# Reading a nanobody interface, swap by swap

The target was a bacterial lipocalin-like domain-containing protein: MHRFSARMRASLALLVLGMALPWSATMAQPALKDQIVGTWSYVSVDLIRSDGTRIPLFGPNPQGQANFDSNGRYILMTVRAGQAKFASTSRMEGTPEENKAVVLGSIAHFGRYTVDEANRTITFHIETSTFPNWNGTEQKRPFTVTGDELTWQTPASTGDGIAEVVLKRAK

The starting binder was a nanobody (VHH) of 117 residues: QWQLVESGGGLVQAGGSLRLSCTASGFTSAIVLMGWYRQTAGNEREWVAFIDYAGYTEYADSVKGRFTISRDNAKNTVYLQMNSLKPEDTAVYYCAALDPFNLKFSWGQGTPVTVSS

Co-folded model of the target and the binder:
Amino acid sequence: MHRFSARMRASLALLVLGMALPWSATMAQPALKDQIVGTWSYVSVDLIRSDGTRIPLFGPNPQGQANFDSNGRYILMTVRAGQAKFASTSRMEGTPEENKAVVLGSIAHFGRYTVDEANRTITFHIETSTFPNWNGTEQKRPFTVTGDELTWQTPASTGDGIAEVVLKRAK
Amino acid sequence: QWQLVESGGGLVQAGGSLRLSCTASGFTSAIVLMGWYRQTAGNEREWVAFIDYAGYTEYADSVKGRFTISRDNAKNTVYLQMNSLKPEDTAVYYCAALDPFNLKFSWGQGTPVTVSS
């Protein structure tokens, strides 16, 4: 079966060559900001430690969405899947443990965003966050966008590990 | 800066069991992740298991099915139940705590475990 992957490579090469060789220069890629516009669903939020260990910060199946509009505004919410319900039906009557679990298992913020095309970074200019210490601060994130996948990370120089967010385009 | 205190280490025969515990104390309630590492003489610390605040667990392949990590959030305590112990489990076991949002990481002083054949 491995030698017949050459037929698959030849088929891919034929398709790629047919598509990849228009001398008229490939059509200009949309600006990275234009590629980011839209709604994105979370796939993973991981801490990648220097020893290669991958730790899911919101568990294995984070929930949530990020929306980037064409006017340079964003909103995002990240929530741990399967968070335990409060015993009470009132959100004001959580136990200390229940309240803490909600705080640890969720984050939301909105504001403006800017994209540095040359350095491939998103900057979140946070207006309001559910963690109020982030209000009025900025978060700069190296990122990639490829079709339906968007990934950003904390900067490489931020200590013992890198947080990585992976999203896919909604719809 | 928080403090981590391990206990429960000791000498045990192969096939036996031990339960380690680690209590965290300090100002912050930001301890999101707790775990265990172990170290043999002359080697780097190796990861054993972690548990997050919501009870999600992961284990190193070498201990899956034999070790169980659990957490009592009211006591800020993490436990490592070690069953079916083997001589290669002999090590100093370290409790670790991580706040991944501030990339803050702390170790305990370690508790030695010796598994005799």

The site spanned a helical patch around target Ala101 and Leu104, a strand surface carrying Leu47, Arg49, Ile55 and Pro56, and loops bearing Leu57, Arg80 and Asp160. Numbering runs sequentially along each chain, without an antibody scheme.

All structures and binding outcomes here were computed, not measured. Each design was made from the best sequence so far, the parent sequence, and compared with it.

## The helix and the neighboring leucines

The first design combined p.Ser29Phe in CDR1 with p.Tyr53Asp in CDR2. Binder Ser29 had only grazed target Lys100, while Tyr53 rested on target Ala101 and Leu104. The pair was predicted to be affinity-lowering and was dropped. No reliable bound structure emerged. Losing an aromatic ring against the helix was a plausible cause, but the two swaps could not be judged separately.

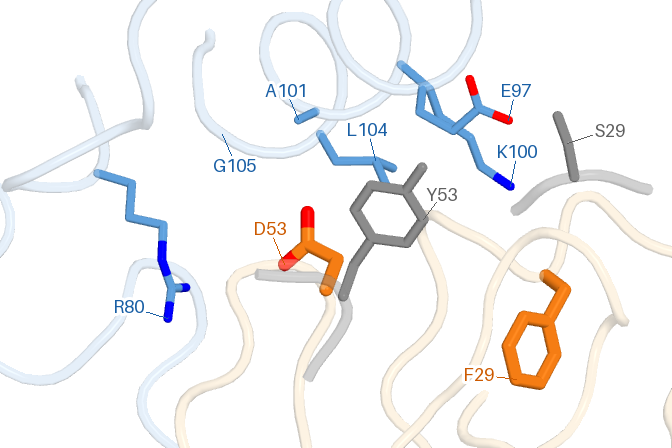
Swaps p.Ser29Phe and p.Tyr53Asp are overlaid on the parent's pose, with old side chains gray, new ones orange and target residues, including Lys100, Ala101 and Leu104, blue. In every panel, a dashed line is a polar contact in that particular model; the text follows the consensus of the predictions, so the two can differ.

Next, p.Pro100Met replaced a CDR3 proline that had no consistent contact with the target. By the model's reckoning, this variant was a stronger binder than the parent sequence, and it was carried forward. Met100 reached target Leu104, and binder Leu98 settled against target Leu47. A long, flexible, nonpolar side chain probably suited this leucine-rich surface, and removing proline may also have let the loop adjust.

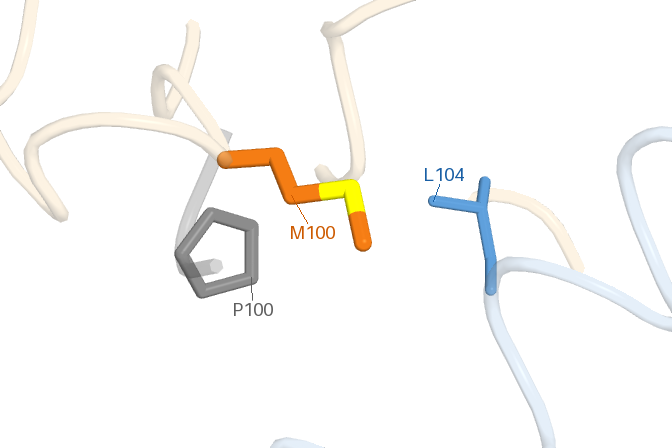
Swap p.Pro100Met appears beside target Leu104, with the old binder overlaid on the new pose.

The following design paired p.Val32Phe in CDR1 with p.Leu98Ile in CDR3. Val32 had touched target Leu104, and Leu98 target Leu47. Introducing both brought a large decline in predicted binding, and the pair was discarded. The binder could not be placed with confidence, leaving no contacts to show whether the larger ring, the altered branching or their combination was responsible.

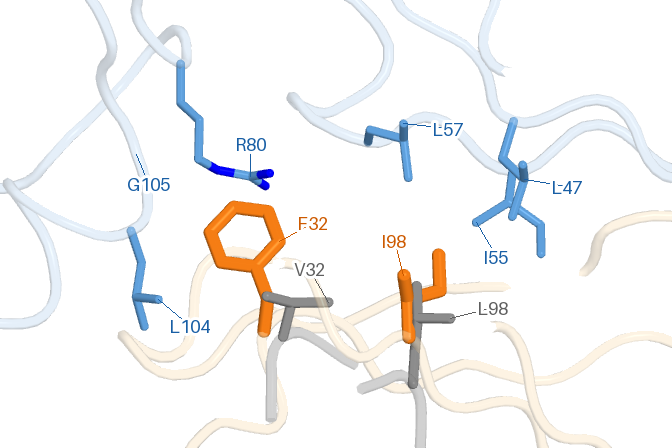
Swaps p.Val32Phe and p.Leu98Ile are shown with target residues including Leu47, Leu57 and Leu104.

Then p.Val32Phe was tried alone, again replacing the valine beside target Leu104. The binder bearing it outperformed the parent sequence in the prediction and took its place. Phe32 lay against target Leu57, suggesting that the larger side chain reached a different hydrophobic patch. This pointed to p.Leu98Ile as the liability in the previous pair, at least alongside Phe32.

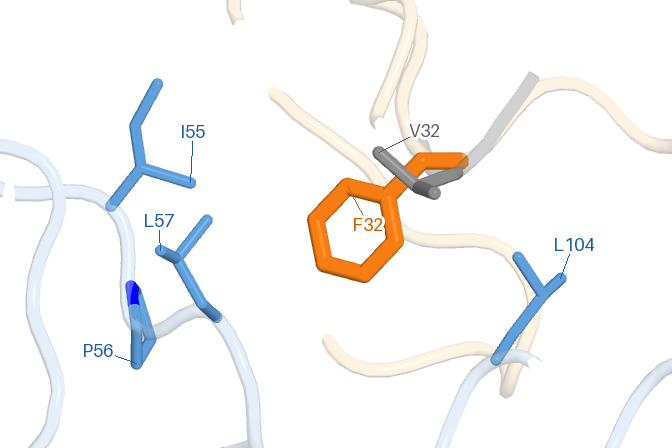
Swap p.Val32Phe is shown with target Ile55, Pro56, Leu57 and Leu104.

In CDR3, p.Leu103Tyr replaced a leucine that only brushed target Leu47, Leu57, Gly159, Asp160 and Ala163. The swap was predicted to be affinity-enhancing and was kept. Tyr103 leaned on target Leu47 and made a backbone hydrogen bond to target Arg49. Elsewhere, binder Ala30 met target Lys100, and binder Tyr37 hydrogen-bonded to target Asp51. The benefit may have come from a shift in how the whole binder sat, more than from a specific need for tyrosine.

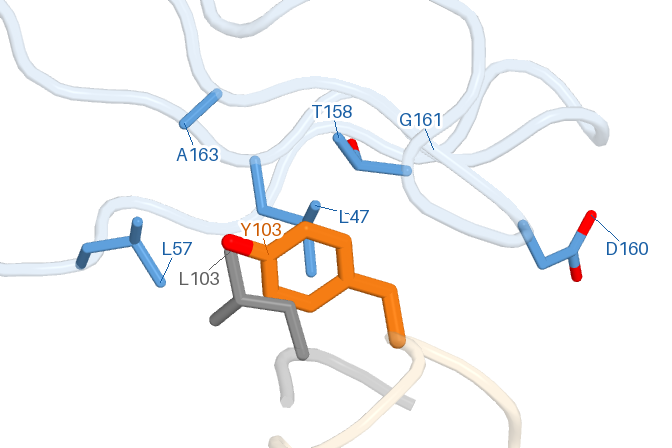
Swap p.Leu103Tyr appears among target residues including Leu47, Leu57, Asp160 and Ala163.

## CDR2 and the strand surface

The swap p.Ala54Gln lengthened a small CDR2 side chain that sat against target Arg80. The model judged the variant about as good a binder as the parent sequence, so Ala54 stayed. Gln54 touched target Arg80 and Ala101 and hydrogen-bonded to Arg80, Gln83 and the Ala101 backbone, while binder Ala30 lost target Lys100. Polar groups must give up bonds to water when they pair at an interface, which may explain why the added hydrogen bonds brought no net gain.

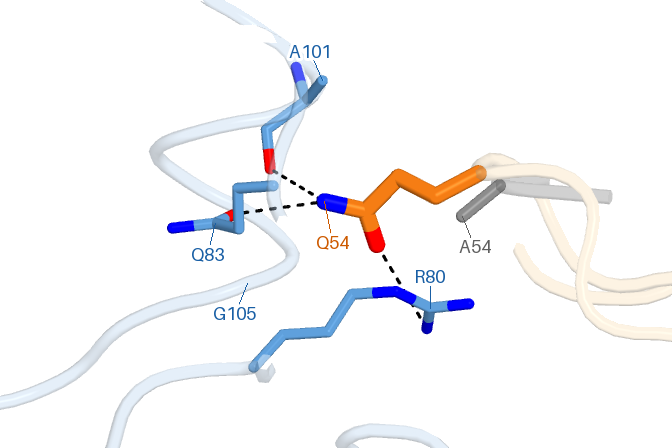
Swap p.Ala54Gln is shown with target Arg80, Gln83, Ala101 and Gly105.

Nearby, p.Phe50Gln replaced a ring lying across target Ile55 and Pro56. Introducing it gave a steep drop in predicted binding, and Phe50 was retained. The model found no convincing arrangement for the complex. Isoleucine and proline side chains offer an amide no hydrogen-bond partners, so glutamine was probably a poor cover for this nonpolar patch.

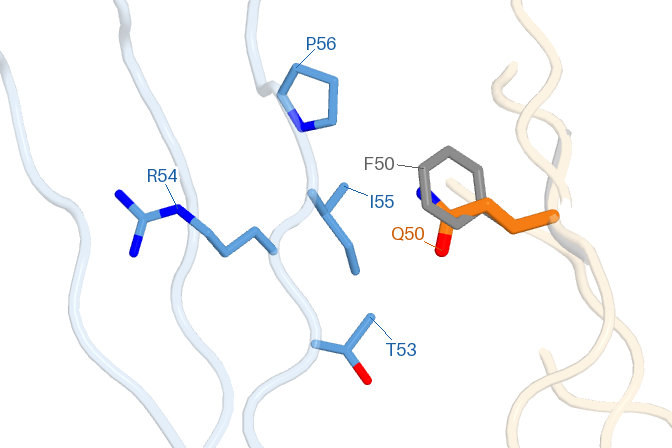
Swap p.Phe50Gln is overlaid on the parent's pose beside target Thr53, Arg54, Ile55 and Pro56.

Binder Leu33 in CDR1 also touched target Ile55, and p.Leu33Trp enlarged it. The binder bearing this swap was predicted to perform like the parent sequence and was not carried forward. Trp33 kept the same partner, and binder Phe105 now reached target Ile55 too. There seemed to be room for more bulk here, but little reward for it.

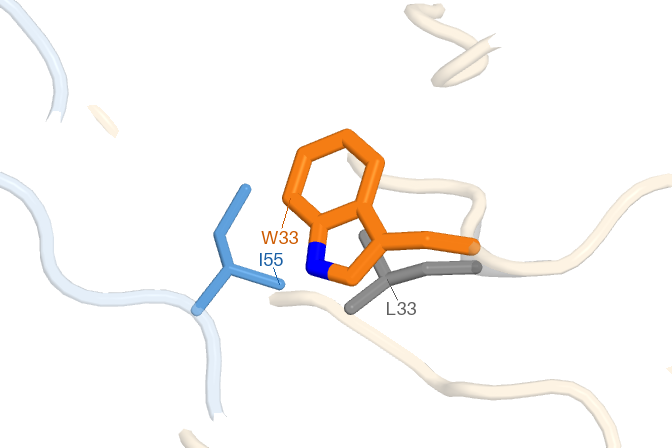
Swap p.Leu33Trp appears next to target Ile55.

The next design carried p.Tyr53Asp by itself. In the parent sequence, Tyr53 rested on target Ala101 and Leu104 and hydrogen-bonded to the backbone of target Gly105. The swap was predicted to be strongly affinity-lowering and was rejected. As in the first design, no dependable pose emerged. A short, charged aspartate probably could not replace the ring's broad contact with the helix, and it did this damage without any change at binder position 29.

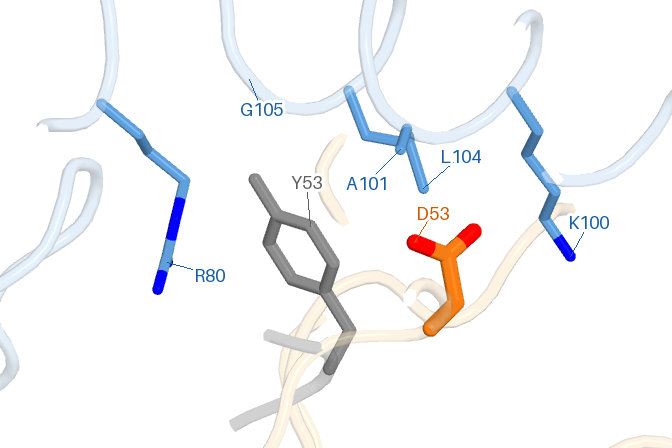
Swap p.Tyr53Asp is shown with target residues including Ala101, Leu104 and Gly105.

## The phenylalanines of CDR3

With p.Phe105Tyr, a hydroxyl was added to the ring that lay against target Arg49. By the model's estimate, the variant was a weaker binder than the parent sequence, so Phe105 stayed. Tyr105 still touched that arginine, but binder Ala30 lost its contact with target Lys100. The hydroxyl may have nudged the binder's position, though the contacts offered no clear explanation.

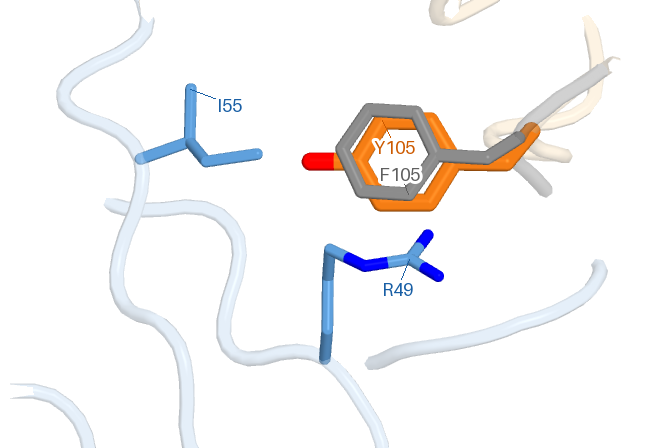
Swap p.Phe105Tyr appears beside target Arg49 and Ile55.

The swap p.Phe101Asp put a negative charge in place of a ring with no stable partner on the target. Introducing it improved predicted binding, and it joined the parent sequence. Asp101 found no regular partner either, and binder Tyr53 lost contact with target Ala101, so the contacts did not explain the gain. Aspartate may simply have suited a water-facing loop position better.

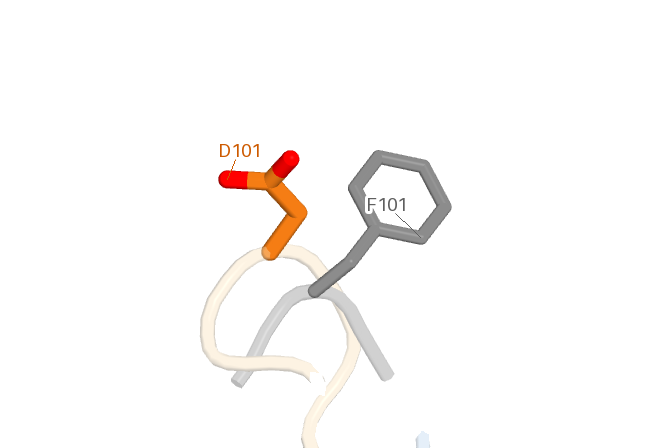
Swap p.Phe101Asp is shown with no target residue near enough to draw.

## Around target Arg80

Binder Asp52 formed a salt bridge with target Arg80, and p.Asp52Glu kept its charge while adding one methylene group. The binder bearing it fell far short of the parent sequence in the prediction and was set aside. It had no trustworthy bound pose. Charge alone was apparently insufficient: the longer side chain may have been unable to position its carboxylate without disturbing its neighbors.

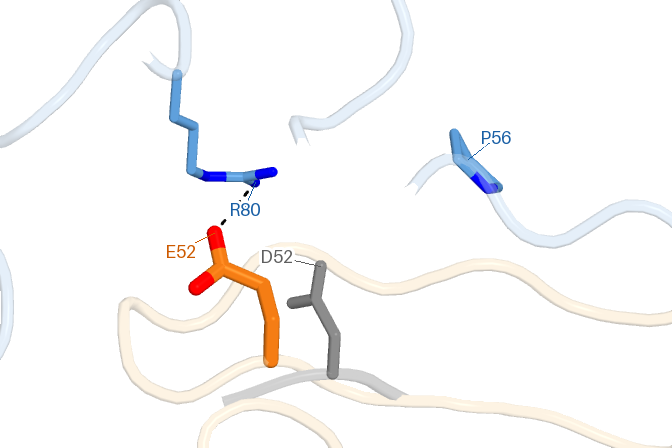
Swap p.Asp52Glu is shown with target Pro56 and Arg80.

Two CDR2 swaps then came together, p.Ala54Met and p.Tyr56Trp. Ala54 had touched target Arg80, and Tyr56 had covered target Pro56 and Pro60. The pair was predicted to be affinity-enhancing, and both were kept. Met54 stretched across target Arg80, Ala101 and Leu104, while Trp56 stayed on the two prolines.

Neighboring contacts shifted too. Binder Tyr37 gained a hydrogen bond to target Arg49, and binder Phe50 traded target Pro56 for Thr53. Binder Tyr53 met target Glu97 but lost hydrogen bonds to the backbone of target Leu104 and Gly105. Wider nonpolar coverage probably helped, though neither swap could take the credit alone.

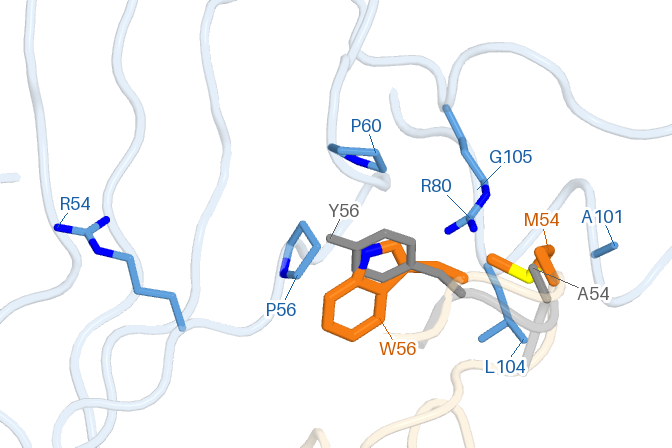
Swaps p.Ala54Met and p.Tyr56Trp appear with target residues including Pro56, Pro60, Arg80, Ala101 and Leu104.

Next, p.Met54Ser shortened the side chain spanning target Arg80, Ala101 and Leu104. The model rated this variant a far weaker binder than the parent sequence, and Met54 remained. Ser54 touched and hydrogen-bonded to target Arg80 but no longer reached the helix. Binder Tyr53 left target Glu97 and Lys100 for Arg80 and the Gly105 backbone. Together with the glutamine result, this suggested that nonpolar reach mattered more at position 54 than extra hydrogen bonds.

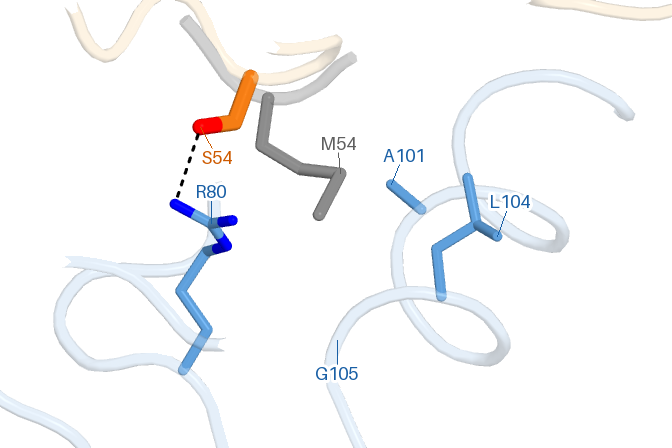
Swap p.Met54Ser is shown with target Arg80, Ala101, Leu104 and Gly105.

The swap p.Asp52Arg reversed the charge of the residue paired with target Arg80. Introducing it caused a sharp decline in predicted binding, so Asp52 was kept. The complex could not be modelled reliably. The likely reason was that the swap removed the salt bridge and put a bulky positive side chain next to another positive charge.

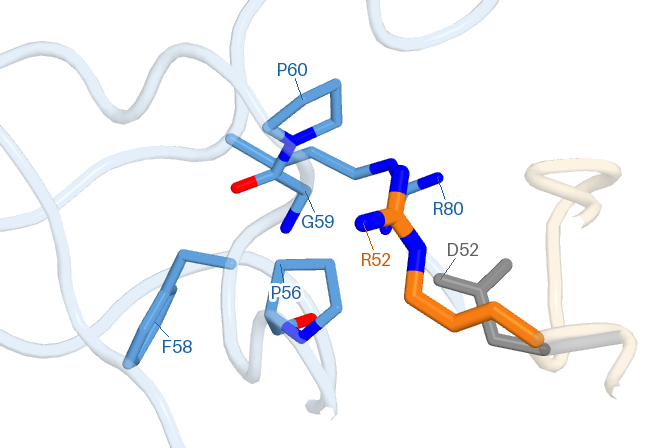
Swap p.Asp52Arg is overlaid on the parent's pose near target residues including Pro56, Pro60 and Arg80.

## CDR3 beside target Asp160 and Leu47

Binder Lys104 lay against target Asp160, and p.Lys104Gln removed its charge. The binder bearing this swap performed much like the parent sequence in the model, and the lysine stayed. Gln104 made only glancing contact with the aspartate. Although the original residues had opposite charges, their pairing apparently contributed little, perhaps because water screened it.

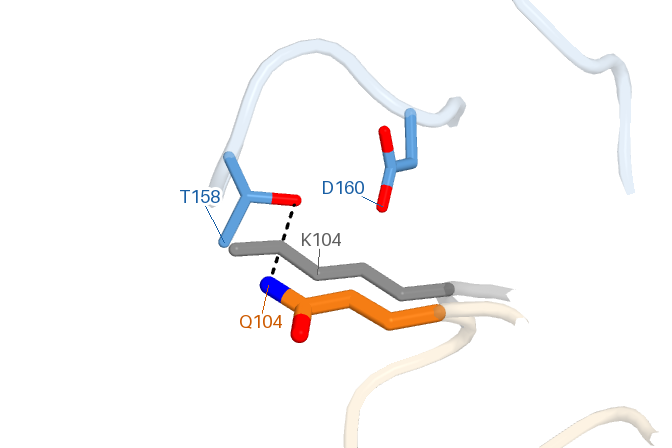
Swap p.Lys104Gln appears beside target Thr158 and Asp160.

With p.Leu98Val, the side chain resting on target Leu47 became one carbon shorter. The variant was predicted to be severely affinity-lowering and was dropped. It yielded no credible bound structure. Valine, like the isoleucine tried earlier, branches right next to the backbone, so both results suggested that this position depended on leucine's shape as well as its hydrophobicity.

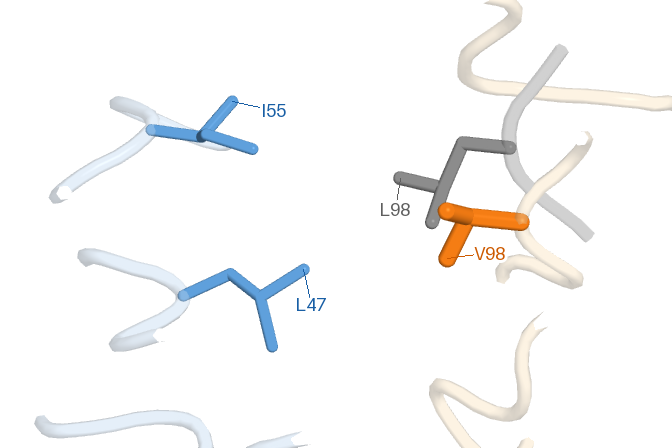
Swap p.Leu98Val is shown with target Leu47 and Ile55.

Another design combined p.Ala30Ser with p.Tyr103Leu. Ala30 had touched target Lys100, and Tyr103 now lay against target Leu47 and Ala163. By the model's reckoning, the variant was about as good a binder as the parent sequence, which stayed in place. Ser30 kept its partner, while Leu103 held target Leu47 but lost Ala163. Tyrosine's earlier advantage may have faded as the interface changed, or serine may have offset its loss; the paired swaps left this open.

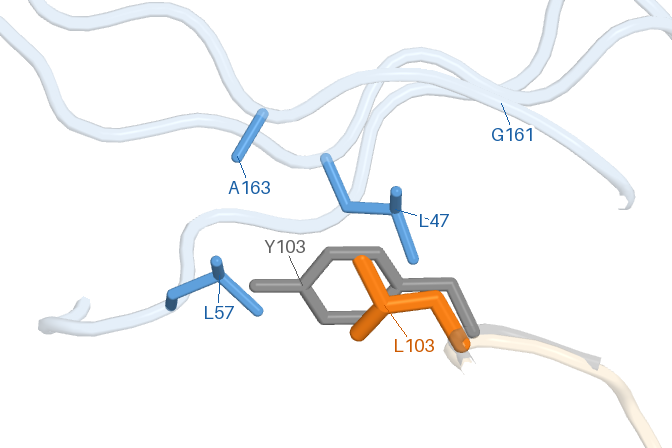
Swap p.Tyr103Leu is shown with target Leu47, Leu57, Gly161 and Ala163.

## The whole interface

The best design overall carried p.Val32Phe, p.Ala54Met, p.Tyr56Trp, p.Pro100Met, p.Phe101Asp and p.Leu103Tyr. It was predicted to bind far better than the starting nanobody, with a confidently modelled interface.

Its sequence was: QWQLVESGGGLVQAGGSLRLSCTASGFTSAIFLMGWYRQTAGNEREWVAFIDYMGWTEYADSVKGRFTISRDNAKNTVYLQMNSLKPEDTAVYYCAALDMDNYKFSWGQGTPVTVSS

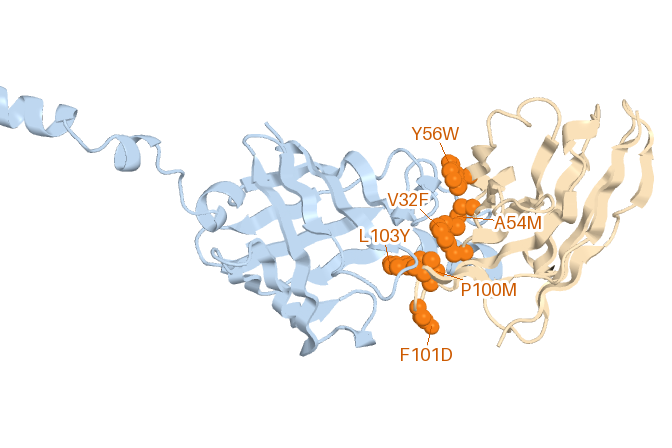
The final complex shows the target in pale blue and the binder in pale orange, with side chains that differ from the start as orange spheres.

The predictions favored a binder anchored through CDR2, with Phe50 against target Ile55, Tyr53 on the helix and the short, acidic Asp52 paired with target Arg80. They also favored a long nonpolar methionine at position 54, which arrived together with Trp56 over the target's prolines. In CDR3, they preferred leucine at 98 against target Leu47 and phenylalanine at 105 against target Arg49.

Around that core, the model rewarded hydrophobic Phe32 and Met100, both of which ended up on target Leu57, and aspartate at the noncontacting position 101. Support for binder Tyr103 was less firm, and positions 33 and 104 tolerated the swaps tried. The changes to avoid, by these predictions, were polar replacements for the rings at binder positions 50 and 53, a longer or positive side chain at 52, serine at 54, branching next to the backbone at 98 and an added hydroxyl at 105.